Client: The target is a CHC2 zinc finger domain-containing protein from Pseudonocardiaceae, possibly just one domain of it.

Target sequence: MAPPPPGSPESRDIVDLVGRYTSLVPAGPGAWRGTCPVCGSSAFRVRLFYGTFHCFGCGVAGDGDAFLAAVGLCS

Starting antibody Fv: VH: DVQLVESGGGLVQPGGSRKLSCAASGFTFSNYDMHWVRQAPEMGLEWVAYISSLGQVTYYGDTVKGRFTISRDNPKNTLFLQMTSLRSEDTAMYYCARDGDSAGPHEYGMDYWGQGTSVTVSS VL: NIMLTQSPSSLAVSAGERVTMSCKSTQSLLYEKYKINFLAWYQQKPGQSPKLLIYWASTRESGVPDRFTGSGSGTDFTLTINSVQPEDLAVYYCHQDLYEPTFGGGTKLEIK

Here is the predicted structure of the unmutated complex.
């Protein structure tokens, strides 16, 4: 079974992934905001197509794999 | 004032290399994802590359994958595009653009663009 | 990649007239979870870099005059200029970034 095409919401929905750990609200055409599940900062954003997150409070950032690693260390 | 200033363009032979720079000022550069977009003479716009605010994630358009590398030096407020294996179809005005979607609740699309730097690939 | 097809490719109108231009996408640009269309419109005046006019299909960027109106959803989108001014001479591009980013081919607006 072939994977979904690159850029598909189904194949790279980091908003769903991060949303399992913190509530997200839309904050622009391609971005979401929430509370950082690592440090609790409200300066936390997620980008849909590019599949990235960035916390300006604690500096953790990266793709979905980096996010899972970061929250796993805090569990 | 937000400003983006591209440089490094010029005439290059096919197969050659060129590194473009984009100097940013008037905003906190490290908070923003960035793009390169190009426009061939008398043609439309083509998205070229994306880099996340800390440089951890990059994406490239299909026409440039494997030949172009986007990078950034956040302490120096500078965005780069390293181009290699240049072809005549790479001839274009190259713009850097700030991704307004990346940092604030009212930031939208590619909201600020530089004036562009011209790259001509000709034998 | 998603193709954005703009029509017409060019048009010329007199100042004060209403102008409508189309952008059609090969796939839906509606992100269903939040009901947001990831479609933007850019204006490029002669000799200038592009400027964002509309995002989310219909939301005007700050400083954009009320005469610019974006509409549509899914695959069919429209930019309307209700009373064209001489300074609106430009090429207008639609853009999407729900998928790998792409631009439409542009609609050139000339003022007679």
């Amino acid at each position: 079974m072939a994977p979904p095409p690159p850029g598909s919401p189904e194949s790279r929905d980091i908003v769903d992934l991060v949303g399992r750990y913190t509530s997200l609200v839309p904050a622009g055409p391609g971005a979401w905001r929430g509370t950082c599940p690592v440090c609790g900062s409200s300066a936390f954003r997620v980008r849909l197509f590019y599949g990235t997150f960035h916390c300006f409070g604690c500096g953790v950032a990266g793709d979905g794999d980096a996010f899972l690693a970061a929250v796993g260390l805090c569990s | 004032d937000v400003q983006l200033v591209e440089s490094g363009g010029g005439l290059v032979q096919p197969g050659g290399s060129r590194k473009l720079s984009c100097a940013a000022s008037g905003f906190t550069f490290s908070n923003y994802d960035m793009h390169w977009v190009r426009q061939a003479p008398e043609m439309g716009l083509e998205w070229v590359a994306y880099i996340s605010s800390l440089g951890q994630v990059t994406y490239y358009g299909d026409t440039v994958k494997g030949r172009f590398t986007i990078s950034r030096d956040n302490p120096k407020n500078t965005l780069f595009l390293q181009m290699t294996s240049l072809r005549s179809e790479d001839t274009a005005m190259y713009y850097c653009a700030r991704d307004g979607d990346s940092a604030g609740p009212h930031e939208y699309g590619m909201d600020y663009w530089g004036q562009g730097t011209s790259v001509t690939v000709s034998s | 990649n998603i193709m954005l097809t703009q029509s017409p490719s060019s048009l010329a109108v007199s100042a004060g007239e209403r102008v409508t231009m189309s952008c059609k996408s090969t796939q839906s640009l509606l992100y269903e979870k939040y009901k947001i269309n990831f479609l933007a419109w850019y204006q490029q005046k002669p000799g200038q870099s592009p400027k964002l006019l509309i995002y989310w299909a219909s939301t005007r960027e700050s400083g954009v005059p009320d005469r610019f109106t974006g509409s549509g959803s899914g695959t069919d989108f429209t930019l309307t200029i209700n009373s064209v001014q001489p300074e609106d001479l430009a090429v207008y591009y639609c853009h999407q970034d729900l998928y790998e980013p792409t631009f439409g081919g542009g609609t050139k607006l000339e003022i007679k």

Consultant: Every structure and binding outcome discussed here is a computational prediction, not a measurement.

Client: Numbering each chain sequentially, what does the heavy-chain swap D33R do?

Consultant: Predicted affinity falls. Asp33, in CDR-H1, forms salt bridges with the target's Arg45 and Arg47, whereas the arginine candidate yields no reliable model of the complex. Placing a positive charge beside two others probably turns attraction into repulsion.

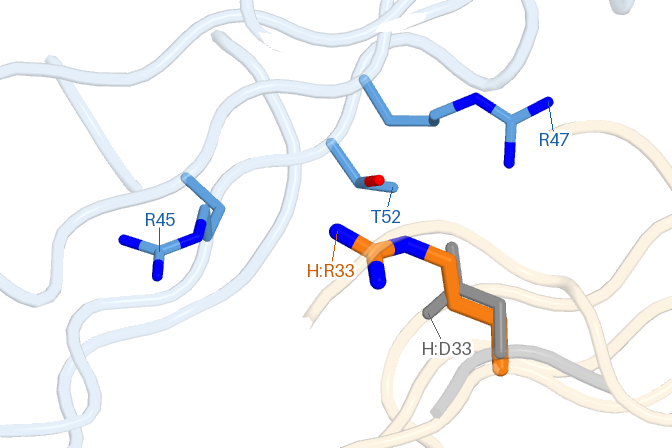
Heavy-chain D33R near target Arg45, Arg47 and Thr52, with the old side chain gray, the new one orange and target residues blue. Each close-up shows one of several predicted models, with close polar atoms joined by dashes; the text goes by what most predictions agree on, which may be fewer bonds.

Client: How about heavy-chain H35W with light-chain Y55M?

Consultant: The calculation disfavors the pair. Heavy-chain His35 rests against target Tyr50, and the light-chain framework's Tyr55 against target Pro29. The candidate's binding position is uncertain, so its new contacts are unknown. Tryptophan may be too bulky, or methionine a poor substitute for a flat ring.

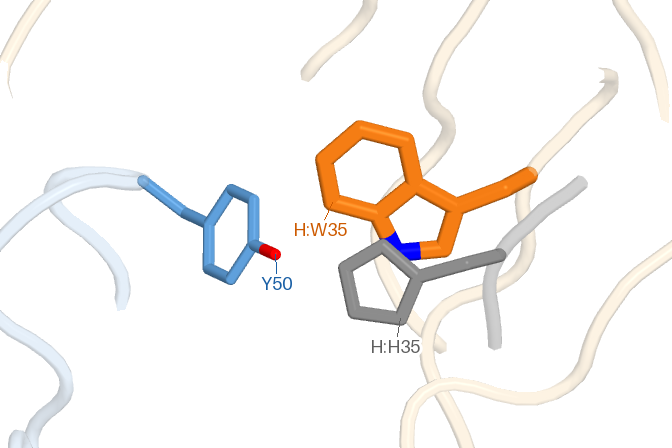
Heavy-chain H35W beside target Tyr50.

Client: What happens with heavy-chain G104N, in CDR-H3?

Consultant: Predicted affinity rises sharply, and this becomes the parent sequence. The contacts don't explain why. Gly104 makes a backbone hydrogen bond to target Arg33, while Asn104 has no consistent contact. Light-chain Lys33 picks up target Gly7, but two more hydrogen bonds disappear elsewhere. Glycine is unusually flexible, so replacing it may change the loop's preferred shape.

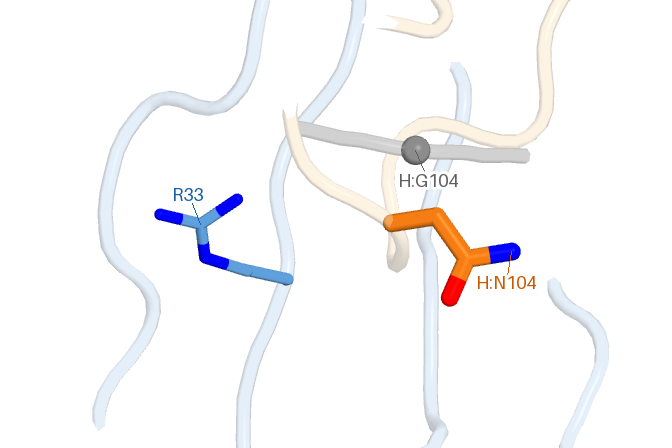
Heavy-chain G104N with target Arg33.

Client: And heavy-chain D101Y, in the same loop?

Consultant: That is predicted to weaken binding. In this parent sequence Asp101 only grazes target Arg45, whereas tyrosine lies against Ala31, Arg45 and Arg47. The extra contact brings no benefit, perhaps because an acid suits these positively charged surroundings better than a large neutral ring.

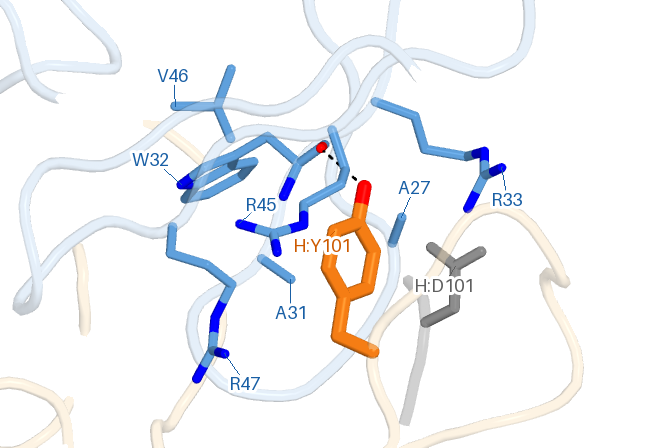
Heavy-chain D101Y among target residues including Ala31, Arg45 and Arg47.

Client: What about the light-chain swaps F38W and Y99I together?

Consultant: The modelled interface deteriorates badly. Phe38, in CDR-L1, sits against the target's Gly30, Trp32 and Leu48, and Tyr99, in CDR-L3, against its Pro6. With both replaced, no dependable binding arrangement emerges. Crowding by tryptophan or loss of the tyrosine ring could each be responsible.

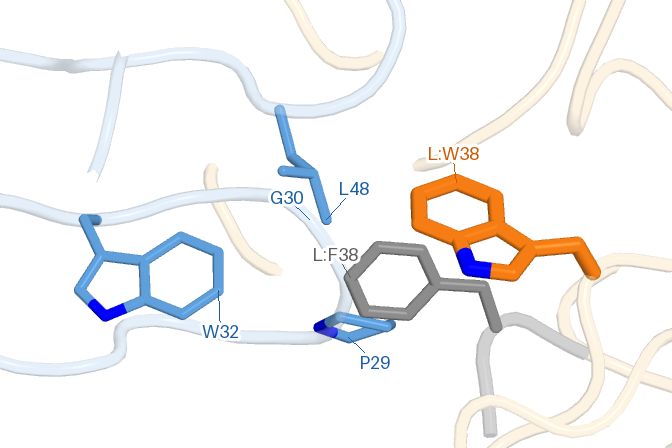
Light-chain F38W near target Pro29, Gly30, Trp32 and Leu48.

Client: Suppose heavy-chain D33F is combined with light-chain Y55D?

Consultant: The combination is predicted to be highly damaging, and the complex cannot be modelled with confidence. Phenylalanine lacks the charge that pairs heavy-chain Asp33 with target Arg45 and Arg47. Aspartate, meanwhile, replaces a ring that covers target Gly28 and Pro29 with a small, charged group. Both changes plausibly contribute.

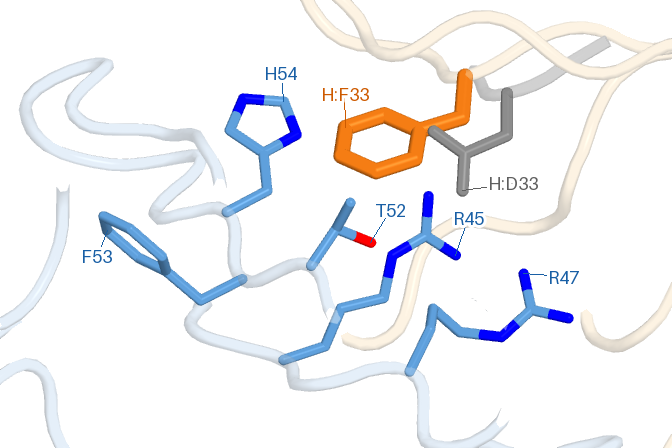
Heavy-chain D33F near target Arg45, Arg47, Thr52 and His54.

Client: How does heavy-chain S102G fare?

Consultant: It is strongly favored by the calculation and joins G104N in the parent sequence. Ser102, in CDR-H3, only brushes the target's Arg33 and Arg45, but Gly102 hydrogen-bonds to Arg33 through its backbone. Heavy-chain Ser53 also regains a hydrogen bond to target Arg45. Having no side chain probably lets the loop bend or approach more closely here.

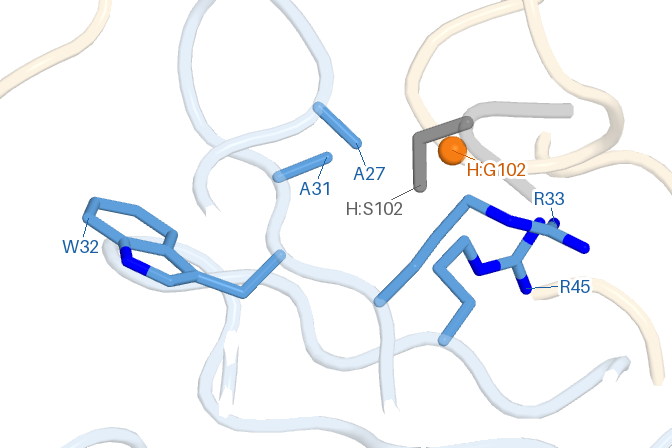
Heavy-chain S102G with target Ala27, Arg33 and Arg45.

Client: What comes of light-chain E100P, in CDR-L3?

Consultant: Predicted affinity drops steeply. Glutamate and proline both touch target Phe49, so the local contact says little. Farther away, heavy-chain Asn31 and Ser53 lose their hydrogen bonds to target Arg45, though heavy-chain Asp101 gains one. Proline's rigid backbone may shift how the whole antibody sits.

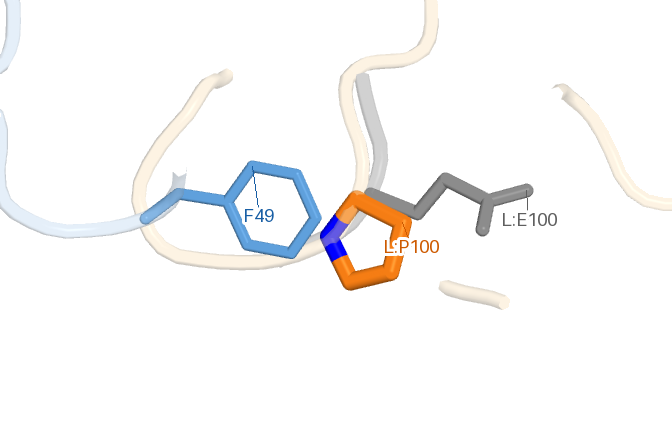
Light-chain E100P beside target Phe49.

Client: What does heavy-chain D101Y do now that Gly102 is its neighbor?

Consultant: It is predicted to weaken binding greatly. Here Asp101 touches target Pro29 and forms a salt bridge with Arg47. Tyrosine spreads over the target's Gly28, Pro29, Ala31 and Arg47 and makes hydrogen bonds to Pro29 and Arg45. However, the salt bridge goes, as do hydrogen bonds from heavy-chain Asn31, Ser53 and Ala103. Both parent sequences thus seem to prefer the small acid.

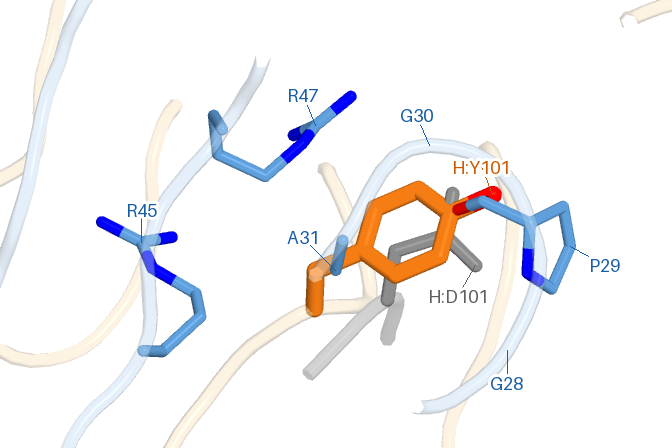
Heavy-chain D101Y near target Gly28, Pro29, Ala31, Arg45 and Arg47.

Client: And light-chain Y55W by itself?

Consultant: The swap is predicted to be tolerated, with essentially no change, so the parent sequence keeps tyrosine. Tyr55 contacts target Gly28 and Pro29, and tryptophan retains just Pro29. Either aromatic face can apparently cover the proline ring.

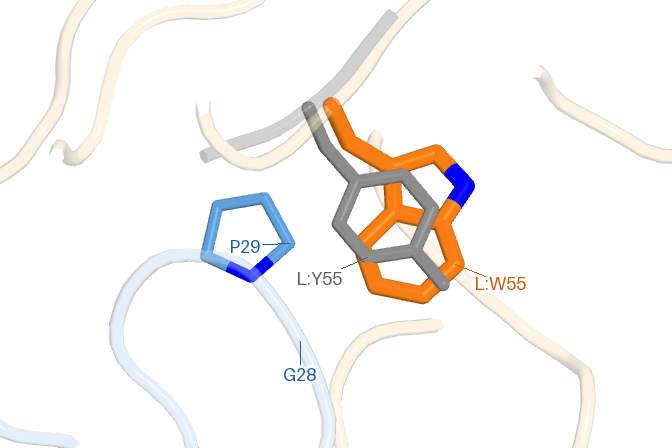
Light-chain Y55W with target Gly28 and Pro29.

Client: What about heavy-chain A103V alongside light-chain F38E?

Consultant: The modelled interface improves, and both swaps enter the parent sequence. In CDR-H3, Val103 keeps alanine's backbone hydrogen bond to target Arg33, and its larger hydrophobic side chain reaches target Phe56. Light-chain Glu38 trades phenylalanine's packing against target Gly30, Trp32 and Leu48 for a hydrogen bond to the Gly30 backbone. A few contacts vanish elsewhere, and since the swaps arrive together, neither can take the credit.

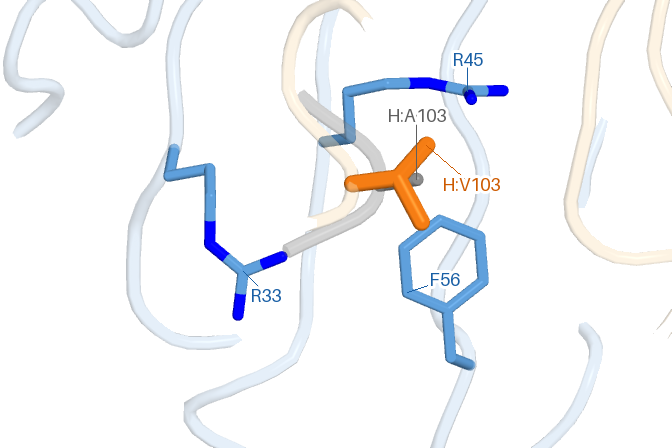
Heavy-chain A103V near target Arg33, Arg45 and Phe56.

Client: How do the heavy-chain swaps D33Y and Y59V work out?

Consultant: The calculation strongly disfavors them. Tyr33 leans on target Arg47 and His54 but cannot make aspartate's two salt bridges. In CDR-H2, Val59 still touches target Phe49 and Tyr50, as tyrosine does. Light-chain Asp97 and Lys33 also lose their salt bridges, to target Arg47 and Asp13 respectively. Lost charge pairing is a likely cause, though the smaller valine may matter too.

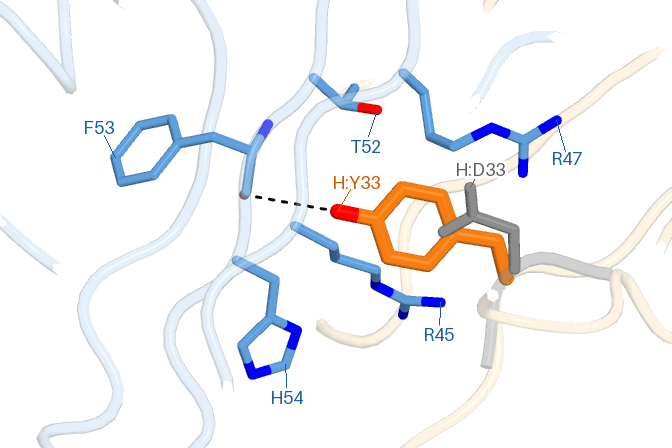
Heavy-chain D33Y near target Arg45, Arg47 and His54.

Client: What if the light chain takes K33Y and L98N?

Consultant: Predicted affinity falls a long way. Lys33, in CDR-L1, forms a salt bridge with target Asp13 and touches Asp16, while tyrosine merely skims target Arg12. In CDR-L3, Asn98 contacts target Pro6 and Phe49, where leucine hardly reaches Leu48 and Phe49. Light-chain Tyr31 also loses its hydrogen bond to Asp13. This acidic patch seems to want a positive partner, although the two swaps cannot be separated.

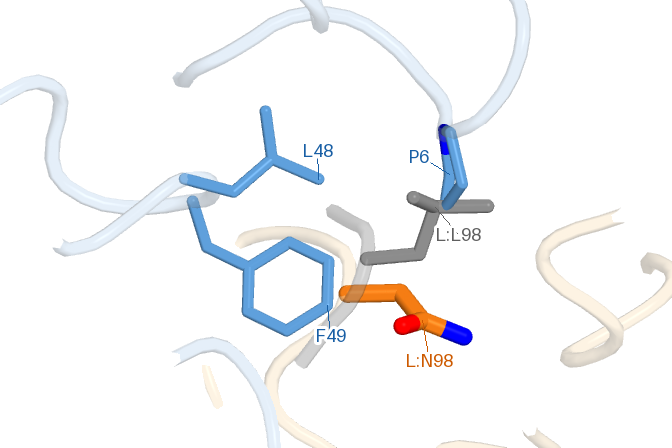
Light-chain L98N with target Pro6, Leu48 and Phe49.

Client: And heavy-chain L54Y with light-chain Y31Q?

Consultant: Together they are predicted to be very damaging. In CDR-H2, Tyr54 keeps leucine's contacts with target His54 and Ala61 and adds a hydrogen bond to the target's Gly59 backbone. In CDR-L1, however, Tyr31 hydrogen-bonds to target Asp13 and nestles against Trp32 and Leu48, while glutamine scarcely reaches Leu48. Losing that ring may outweigh anything the heavy chain gains.

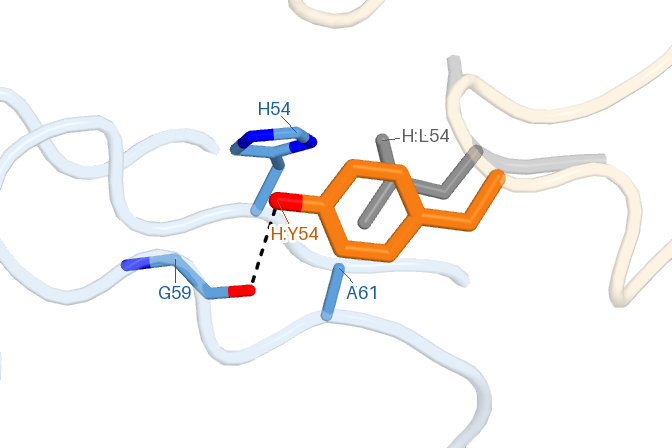
Heavy-chain L54Y beside target His54, Gly59 and Ala61.

Client: What do heavy-chain D33E and G102S do together?

Consultant: They are predicted to weaken binding. Glu33 preserves both salt bridges to target Arg45 and Arg47 and adds a hydrogen bond to target Thr52. Ser102 forfeits glycine's backbone hydrogen bonds to target Ala27 and Arg33, and light-chain Lys33 and Asp97 lose their salt bridges. Undoing the favorable S102G could account for the decline, so glutamate's own effect remains unclear.

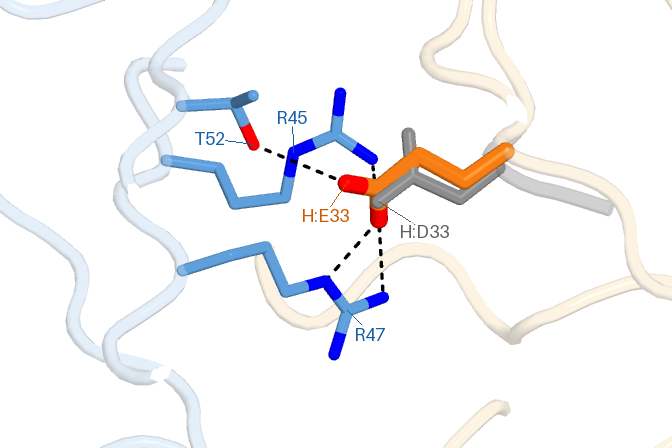
Heavy-chain D33E with target Arg45, Arg47 and Thr52.

Client: Which candidate is best overall?

Consultant: The one carrying heavy-chain S102G, A103V and G104N with light-chain F38E. Its interface is confidently modelled, and its predicted binding is far stronger than that of the starting antibody.

Its sequence is: VH: DVQLVESGGGLVQPGGSRKLSCAASGFTFSNYDMHWVRQAPEMGLEWVAYISSLGQVTYYGDTVKGRFTISRDNPKNTLFLQMTSLRSEDTAMYYCARDGDGVNPHEYGMDYWGQGTSVTVSS VL: NIMLTQSPSSLAVSAGERVTMSCKSTQSLLYEKYKINELAWYQQKPGQSPKLLIYWASTRESGVPDRFTGSGSGTDFTLTINSVQPEDLAVYYCHQDLYEPTFGGGTKLEIK

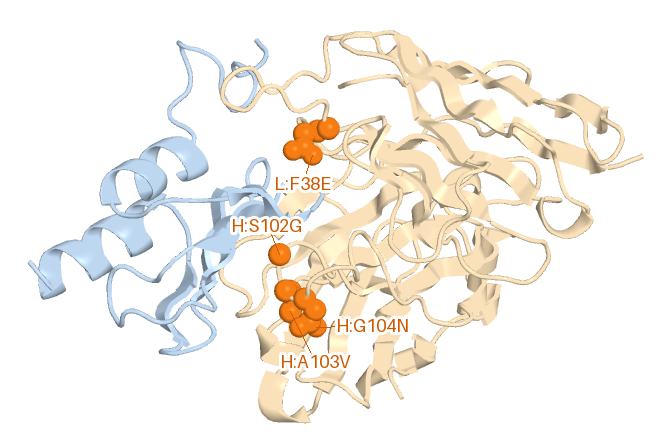
The whole final complex, with the target pale blue, the antibody pale orange and side chains that differ from the start as orange spheres.

Client: What does this target want from a binder?

Consultant: The predictions favor acids around the target's Arg45 and Arg47, supplied by heavy-chain Asp33, Asp99 and Asp101 and light-chain Asp97. In CDR-H3 they favor glycine at 102, whose backbone bonds to target Ala27 and Arg33, and asparagine at 104, whose benefit appears indirect. Heavy-chain Val103, against target Phe56, and light-chain Glu38, bonded to target Gly30, are supported only as a pair.

On the light chain, the favored model places positive Lys33 by target Asp13 and Asp16, aromatic Tyr31 against target Trp32 and Leu48, and tyrosine at 55 over target Pro29, where tryptophan does about as well. Heavy-chain His35 and Tyr59 pack against target Tyr50.

The calculations argue against a positive or aromatic residue at heavy-chain 33, tyrosine at heavy-chain 101 and proline at light-chain 100. Above all, they disfavor trading a charge pair for a bulkier side chain that simply touches more of the target.